Side-chain requirements of a minibinder for a Streptomyces TUDOR domain protein

The target is the hypervirulence associated protein TUDOR domain-containing protein from Streptomyces.

Target sequence: MPDYKVGDQIMFHDAERSELLNLTAPVTPAVGTITKVDADDHPPKYTVQREDGSTTTLGRSDFLTQE

Starting minibinder sequence: SERERQERMSRILERYLRKMIREVRRMIKAKEKRSRIERYAIRLAKKIKKEIDLTDDQAQILLNALKRAARFLIKKANQ

In silico complex, binder last:
Amino acid sequence: MPDYKVGDQIMFHDAERSELLNLTAPVTPAVGTITKVDADDHPPKYTVQREDGSTTTLGRSDFLTQE
Amino acid sequence: SERERQERMSRILERYLRKMIREVRRMIKAKEKRSRIERYAIRLAKKIKKEIDLTDDQAQILLNALKRAARFLIKKANQ
Repeated sequence: MPDYKVGDQIMFHDAERSELLNLTAPVTPAVGTITKVDADDHPPKYTVQREDGSTTTLGRSDFLTQE
Repeated sequence: SERERQERMSRILERYLRKMIREVRRMIKAKEKRSRIERYAIRLAKKIKKEIDLTDDQAQILLNALKRAARFLIKKANQ
């Protein structure tokens, strides 16, 4: 499995976008760039910045594609 | 109930998203033009709008999300 690092662009399940669609699960996709990795957290956490500049905190399970 | 309806709608969107990712990857392997891949995303958003009864504003949010996802997949394939 690849390790994700600051600067990587990823696609993820976006809870905020899903809430705008009145959905109970974060199924709407979004794309963003990792700006911070908190590897010492259990589980590890990633700060991801969307194209509009907003940020969200994700776990690995929120990522849609692995490369 | 409204919760049950929302759960059903979420499952429907998830299935379409998995299908979109598979189909876009297939189109990339087939060397389809970016414009054709983006038009597929537009058609898919319209289909989803009808199936899970999205408003026009919600459908635009979904369309933008699917187009960005498709562009991301194209970009990753070219790296």

Every structure and outcome described here is a prediction, and none rests on a binding measurement.

The binder mutations I61Y/R68A/L73V, all in helix 3, give a poorer predicted binder than the starting sequence. Tyrosine at 61 keeps contact with target L21 but exchanges L20 for T28. Alanine at 68 cannot form the arginine's salt bridge to target E51, and the shorter valine at 73 only grazes target M11. Any of these losses could contribute.

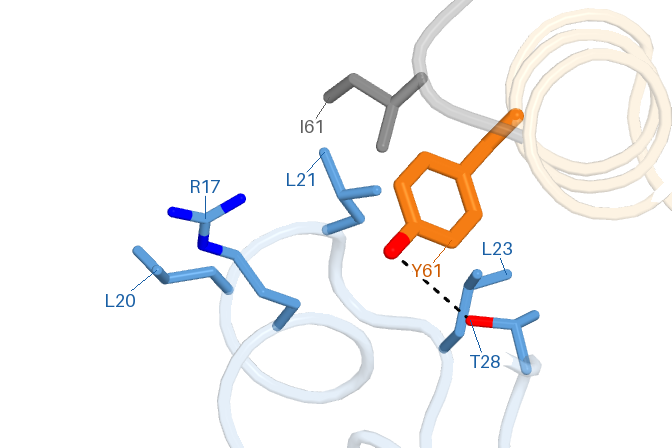
I61Y beside target L20, L21 and T28, with the old side chain in gray, the new one in orange and target residues in blue. The close-ups each come from a single predicted structure, whose polar contacts are dashed; the text follows the consensus of the predictions, so the two can differ.

With Q6S/F72Q, the modelled interface deteriorates sharply. In the parent sequence, Q6 rests against target T24, while F72 covers target Q9, I10, M11 and V31. The variant cannot be placed reliably, so its contacts are unknown, but exchanging a broad aromatic ring for a polar amide plausibly leaves this partly hydrophobic patch poorly covered.

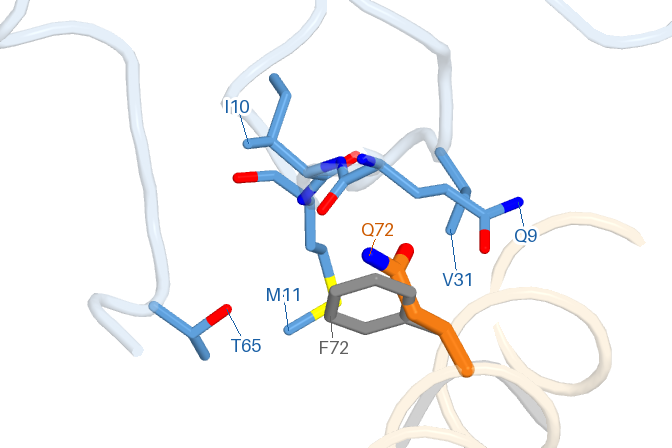
F72Q near target Q9, I10, M11 and V31, with the variant laid onto the parent pose.

L73F/K75S is predicted to be harmful. Binder L73 normally touches target M11, and K75 hydrogen-bonds to target Q9. No dependable pose emerges, though serine is probably too short to preserve that bond and phenylalanine may fit less well than leucine.

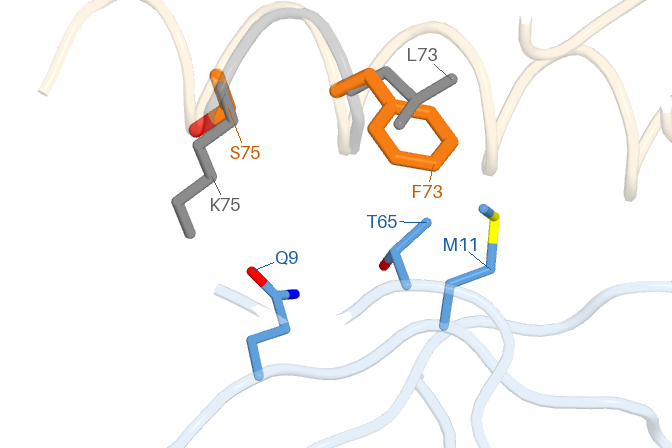
L73F/K75S near target Q9 and M11, with the variant superimposed on the parent pose.

The pair I21V/R68K is computed to be unfavorable. Valine shortens the side chain that meets target M11, and lysine retains the charge opposite target E51 while changing its hydrogen-bonding geometry. The variant's placement is uncertain, leaving it unclear why such conservative changes cost anything.

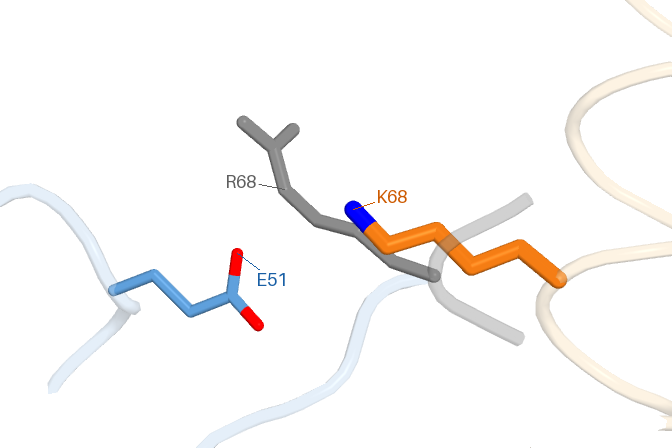
R68K and target E51.

With R25K/R68S, the modelled interface improves. Binder position 25 stays at the margin, brushing target Q66 instead of T65. Serine at 68 replaces the salt bridge to target E51 with a hydrogen bond, and binder L54 gains contact with target L21. The salt bridge is therefore dispensable, and a small hydroxyl-bearing residue may suit the site, although its effect is not separated from that of R25K. Both mutations enter the parent sequence.

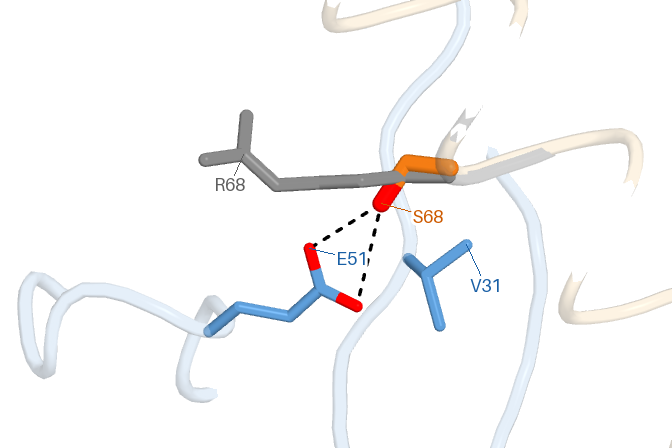
R68S beside target V31 and E51.

Q6S/L62W yields a poorer predicted binder than this new parent. Serine at 6 hydrogen-bonds to the backbone of target N22 and T24, residues against which the glutamine packed. Tryptophan extends the reach of position 62 from target L21 to V27, T28 and P29. Elsewhere, binder M9 and L13 gain target L23 and F72 gains target Q66, but binder S10 loses a bond to the target A25 backbone and L54 leaves target L21. The large ring may shift the binder, so that wider contact does not mean a better fit.

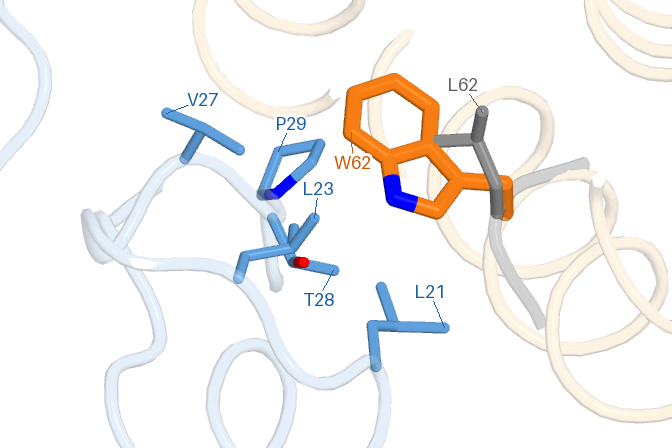
L62W among target L21, V27, T28 and P29.

E14Q/A69H is predicted to be very harmful. In the parent, E14 lies against target V27 and A69 against target P29. The variant has no trustworthy pose. One possible cause is that a histidine ring cannot fit where a methyl group lets helix 3 approach the proline.

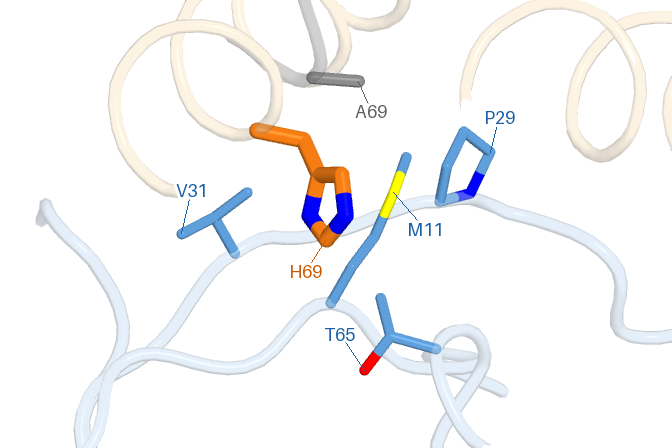
A69H near target M11, P29 and V31.

The modelled interface also deteriorates greatly with Q6F/L13K/F72Y, and the binder's position becomes uncertain. Position 6 loses its polar group beside target N22 and T24, a charge replaces the leucine on target V27, and the ring over target Q9, I10, M11 and V31 acquires a hydroxyl. Each change could mismatch its surroundings, so the result does not show that tyrosine alone is excluded.

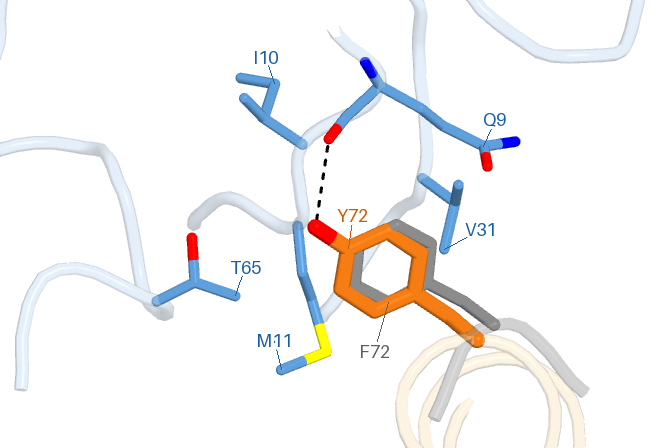
F72Y near target Q9, I10, M11 and V31.

L13M/I61R makes a much poorer predicted binder, with no reliable pose. Methionine preserves the nonpolar character of the residue facing target V27, whereas arginine brings a charge to the site where isoleucine meets target L20 and L21. Chemistry points to the arginine as the likelier cause, without establishing it.

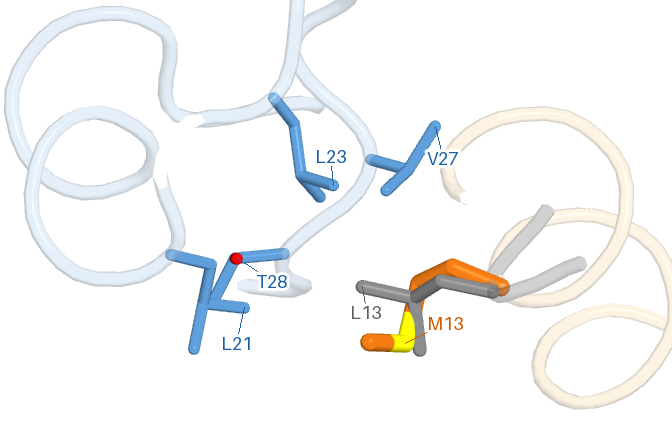
L13M near target L21, L23, V27 and T28.

S10L/L17D is computed to be strongly unfavorable. The parent's S10 hydrogen-bonds to the target T24 side chain and to the backbone of T24 and A25, which a leucine side chain cannot do. Aspartate, in turn, places a charge where binder L17 meets target P29 and L64. Both mismatches are plausible, but the variant's pose is too uncertain to confirm either.

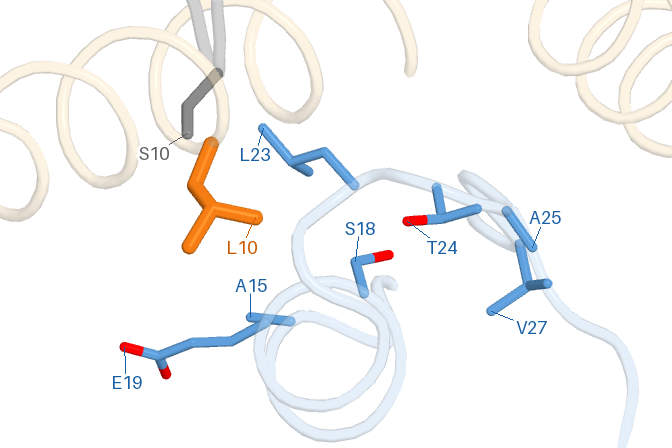
S10L near target L23, T24, A25 and V27.

S10L/A65L is likewise predicted to be very harmful and leaves the pose unresolved. Besides removing the serine hydroxyl, it enlarges a binder alanine that sits against target P29. The recurrence of S10L in two heavy losses suggests that the target loop around T24 needs a polar partner, although a second mutation accompanies it each time.

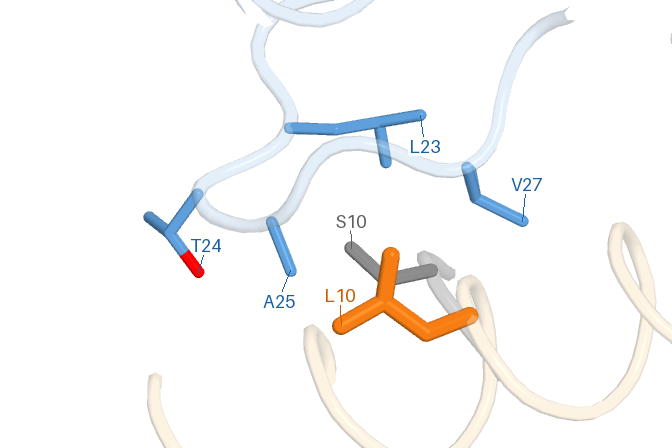
S10L with target loop residues L23, T24, A25 and V27.

L17V/Q60K produces a better predicted binder. Valine keeps the contact with target P29 and gives up the one with target L64, while position 60 has no consistent target contact before or after. Binder L13 gains target L23, and L54 loses target L21. A shorter residue that remains nonpolar, unlike the earlier aspartate, may let helix 1 settle more comfortably, though an indirect effect of Q60K is possible. Both mutations are carried forward.

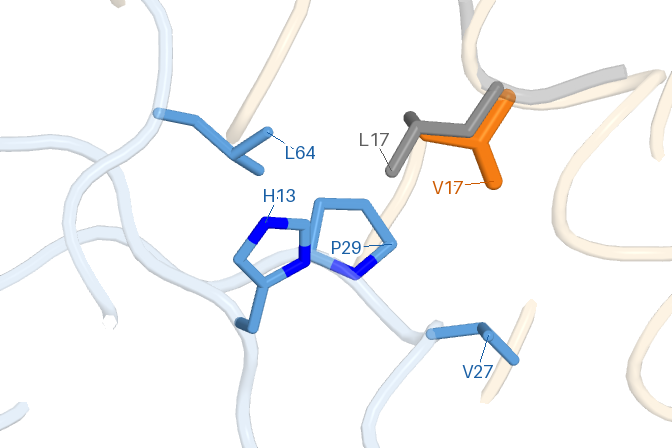
L17V near target V27, P29 and L64.

Against the updated parent, E7A/I21R/I61T is computed to be unfavorable. Alanine at 7 retains little of the contact with target T24, arginine at 21 leaves target M11 for L64, and threonine at 61 keeps target L21 but loses L20. Binder A69 and L73 pick up target M11, while A65 loses target P29. The rearrangement apparently fails to compensate for the two nonpolar isoleucines and the glutamate.

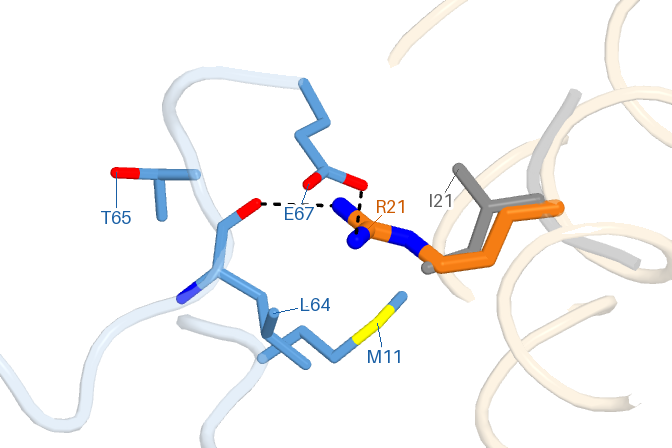
I21R near target M11 and L64.

The modelled interface improves with Q6R/M9K/E14G. Arginine at 6 keeps the glutamine's packing on target N22 and T24 and adds hydrogen bonds to the N22 side chain and the backbone of N22 and L23. Its length and donor groups seem well suited to this loop. Position 9 remains only marginally in touch with target L23, glycine at 14 largely gives up target V27, and binder L13 loses target L23. The new bonds are the most evident explanation, but the mutations are not tested singly. All three join the parent sequence.

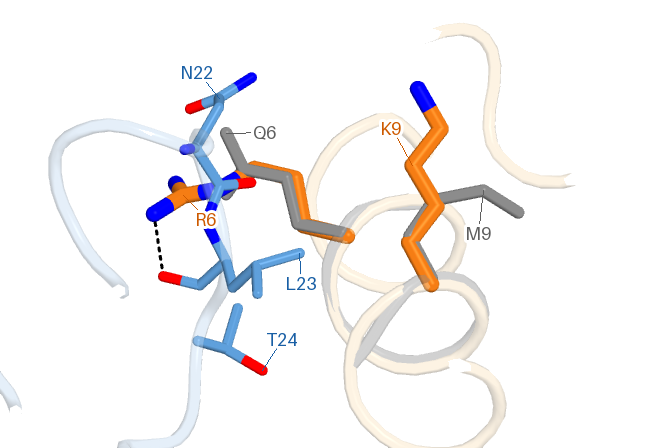
Q6R/M9K beside target N22, L23 and T24.

R6Q/A65E gives a far poorer predicted binder. The restored glutamine still lies on target N22 and T24 but lacks the arginine's hydrogen bonds. Glutamate at 65 abandons target P29 for a salt bridge with target R17, and binder S10 regains a bond to the target A25 backbone. These gains appear not to replace the arginine's bonds and the close alanine contact.

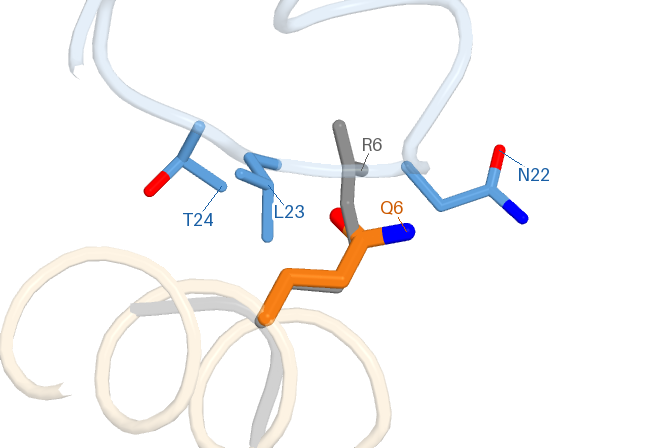
R6Q beside target N22, L23 and T24.

S10N/I21M is predicted to be severely harmful. Asparagine keeps the serine's bonds to target T24, adds one to the A25 backbone, and packs against T24, A25 and V27. Methionine still meets target M11. Binder A69 gains target M11, while L66 loses target P29. The contacts do not readily explain so large a decline, although asparagine, like leucine, may be too bulky for position 10.

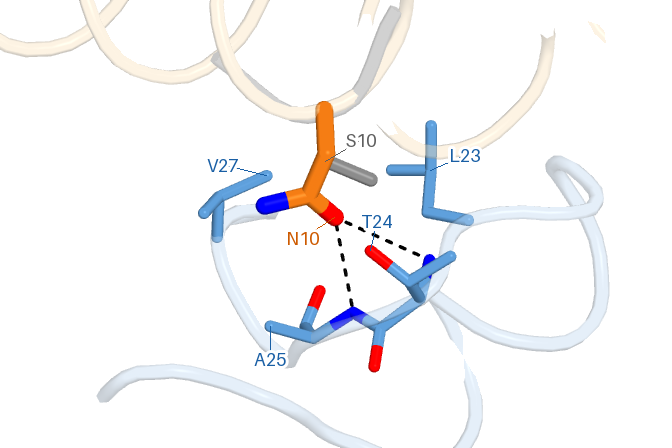
S10N beside target T24, A25 and V27.

With L62R/K76F, the modelled interface deteriorates markedly and no convincing pose remains. The parent's L62 lies against target L21, whereas K76 only skims target Q66. A long, charged residue may be ill suited to the leucine contact, and the earlier result with tryptophan is also consistent with limited room at 62. A contribution from K76F cannot be excluded.

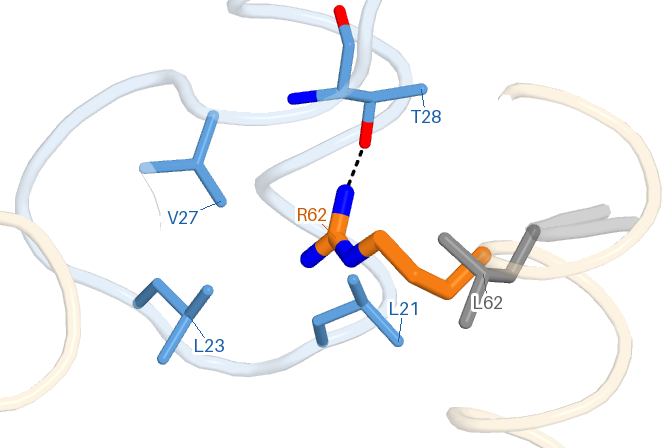
L62R near target L21, L23, V27 and T28.

The best design combines Q6R/M9K/E14G/L17V/R25K/Q60K/R68S. It is a far better predicted binder than the starting sequence, and its interface is modelled with confidence.

Final sequence: SERERRERKSRILGRYVRKMIREVKRMIKAKEKRSRIERYAIRLAKKIKKEIDLTDDQAKILLNALKSAARFLIKKANQ

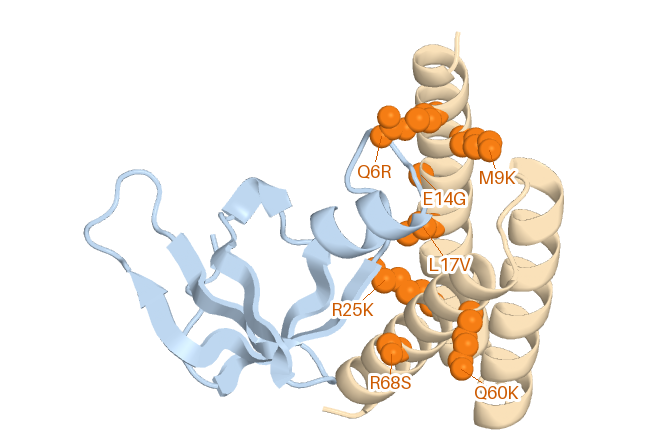
The final complex, with the target in pale blue, the binder in pale orange and side chains that differ from the start as orange spheres.

The predictions favor a binder that offers hydrogen bonds to the target loop from N22 to T24 and closely fitting nonpolar side chains to the surface beside it. On helix 1, the loop is best served by arginine at 6 and a small serine at 10, with E7 also resting on target T24. Further along, binder L13 covers target V27, V17 meets target P29, and I21 meets target M11.

On helix 3, the favored arrangement sets binder I61 against target L20 and L21, with L62 also on L21 and Q58 bonding to the L20 backbone. Target P29 is enclosed by binder A65, L66 and A69, where the two alanines probably need to stay small. Phenylalanine at 72 spans target Q9, I10, M11 and V31, flanked by hydrogen bonds from binder S68 to target E51 and from K75 to target Q9.

Because every variant combines mutations, these preferences are inferences. They argue against charged residues at binder positions 13, 17, 21, 61 and 62, larger side chains at 10, 62, 65 and 69, and added polarity at 72. They also give no reason to pursue an extra contact or salt bridge at the expense of the existing fit.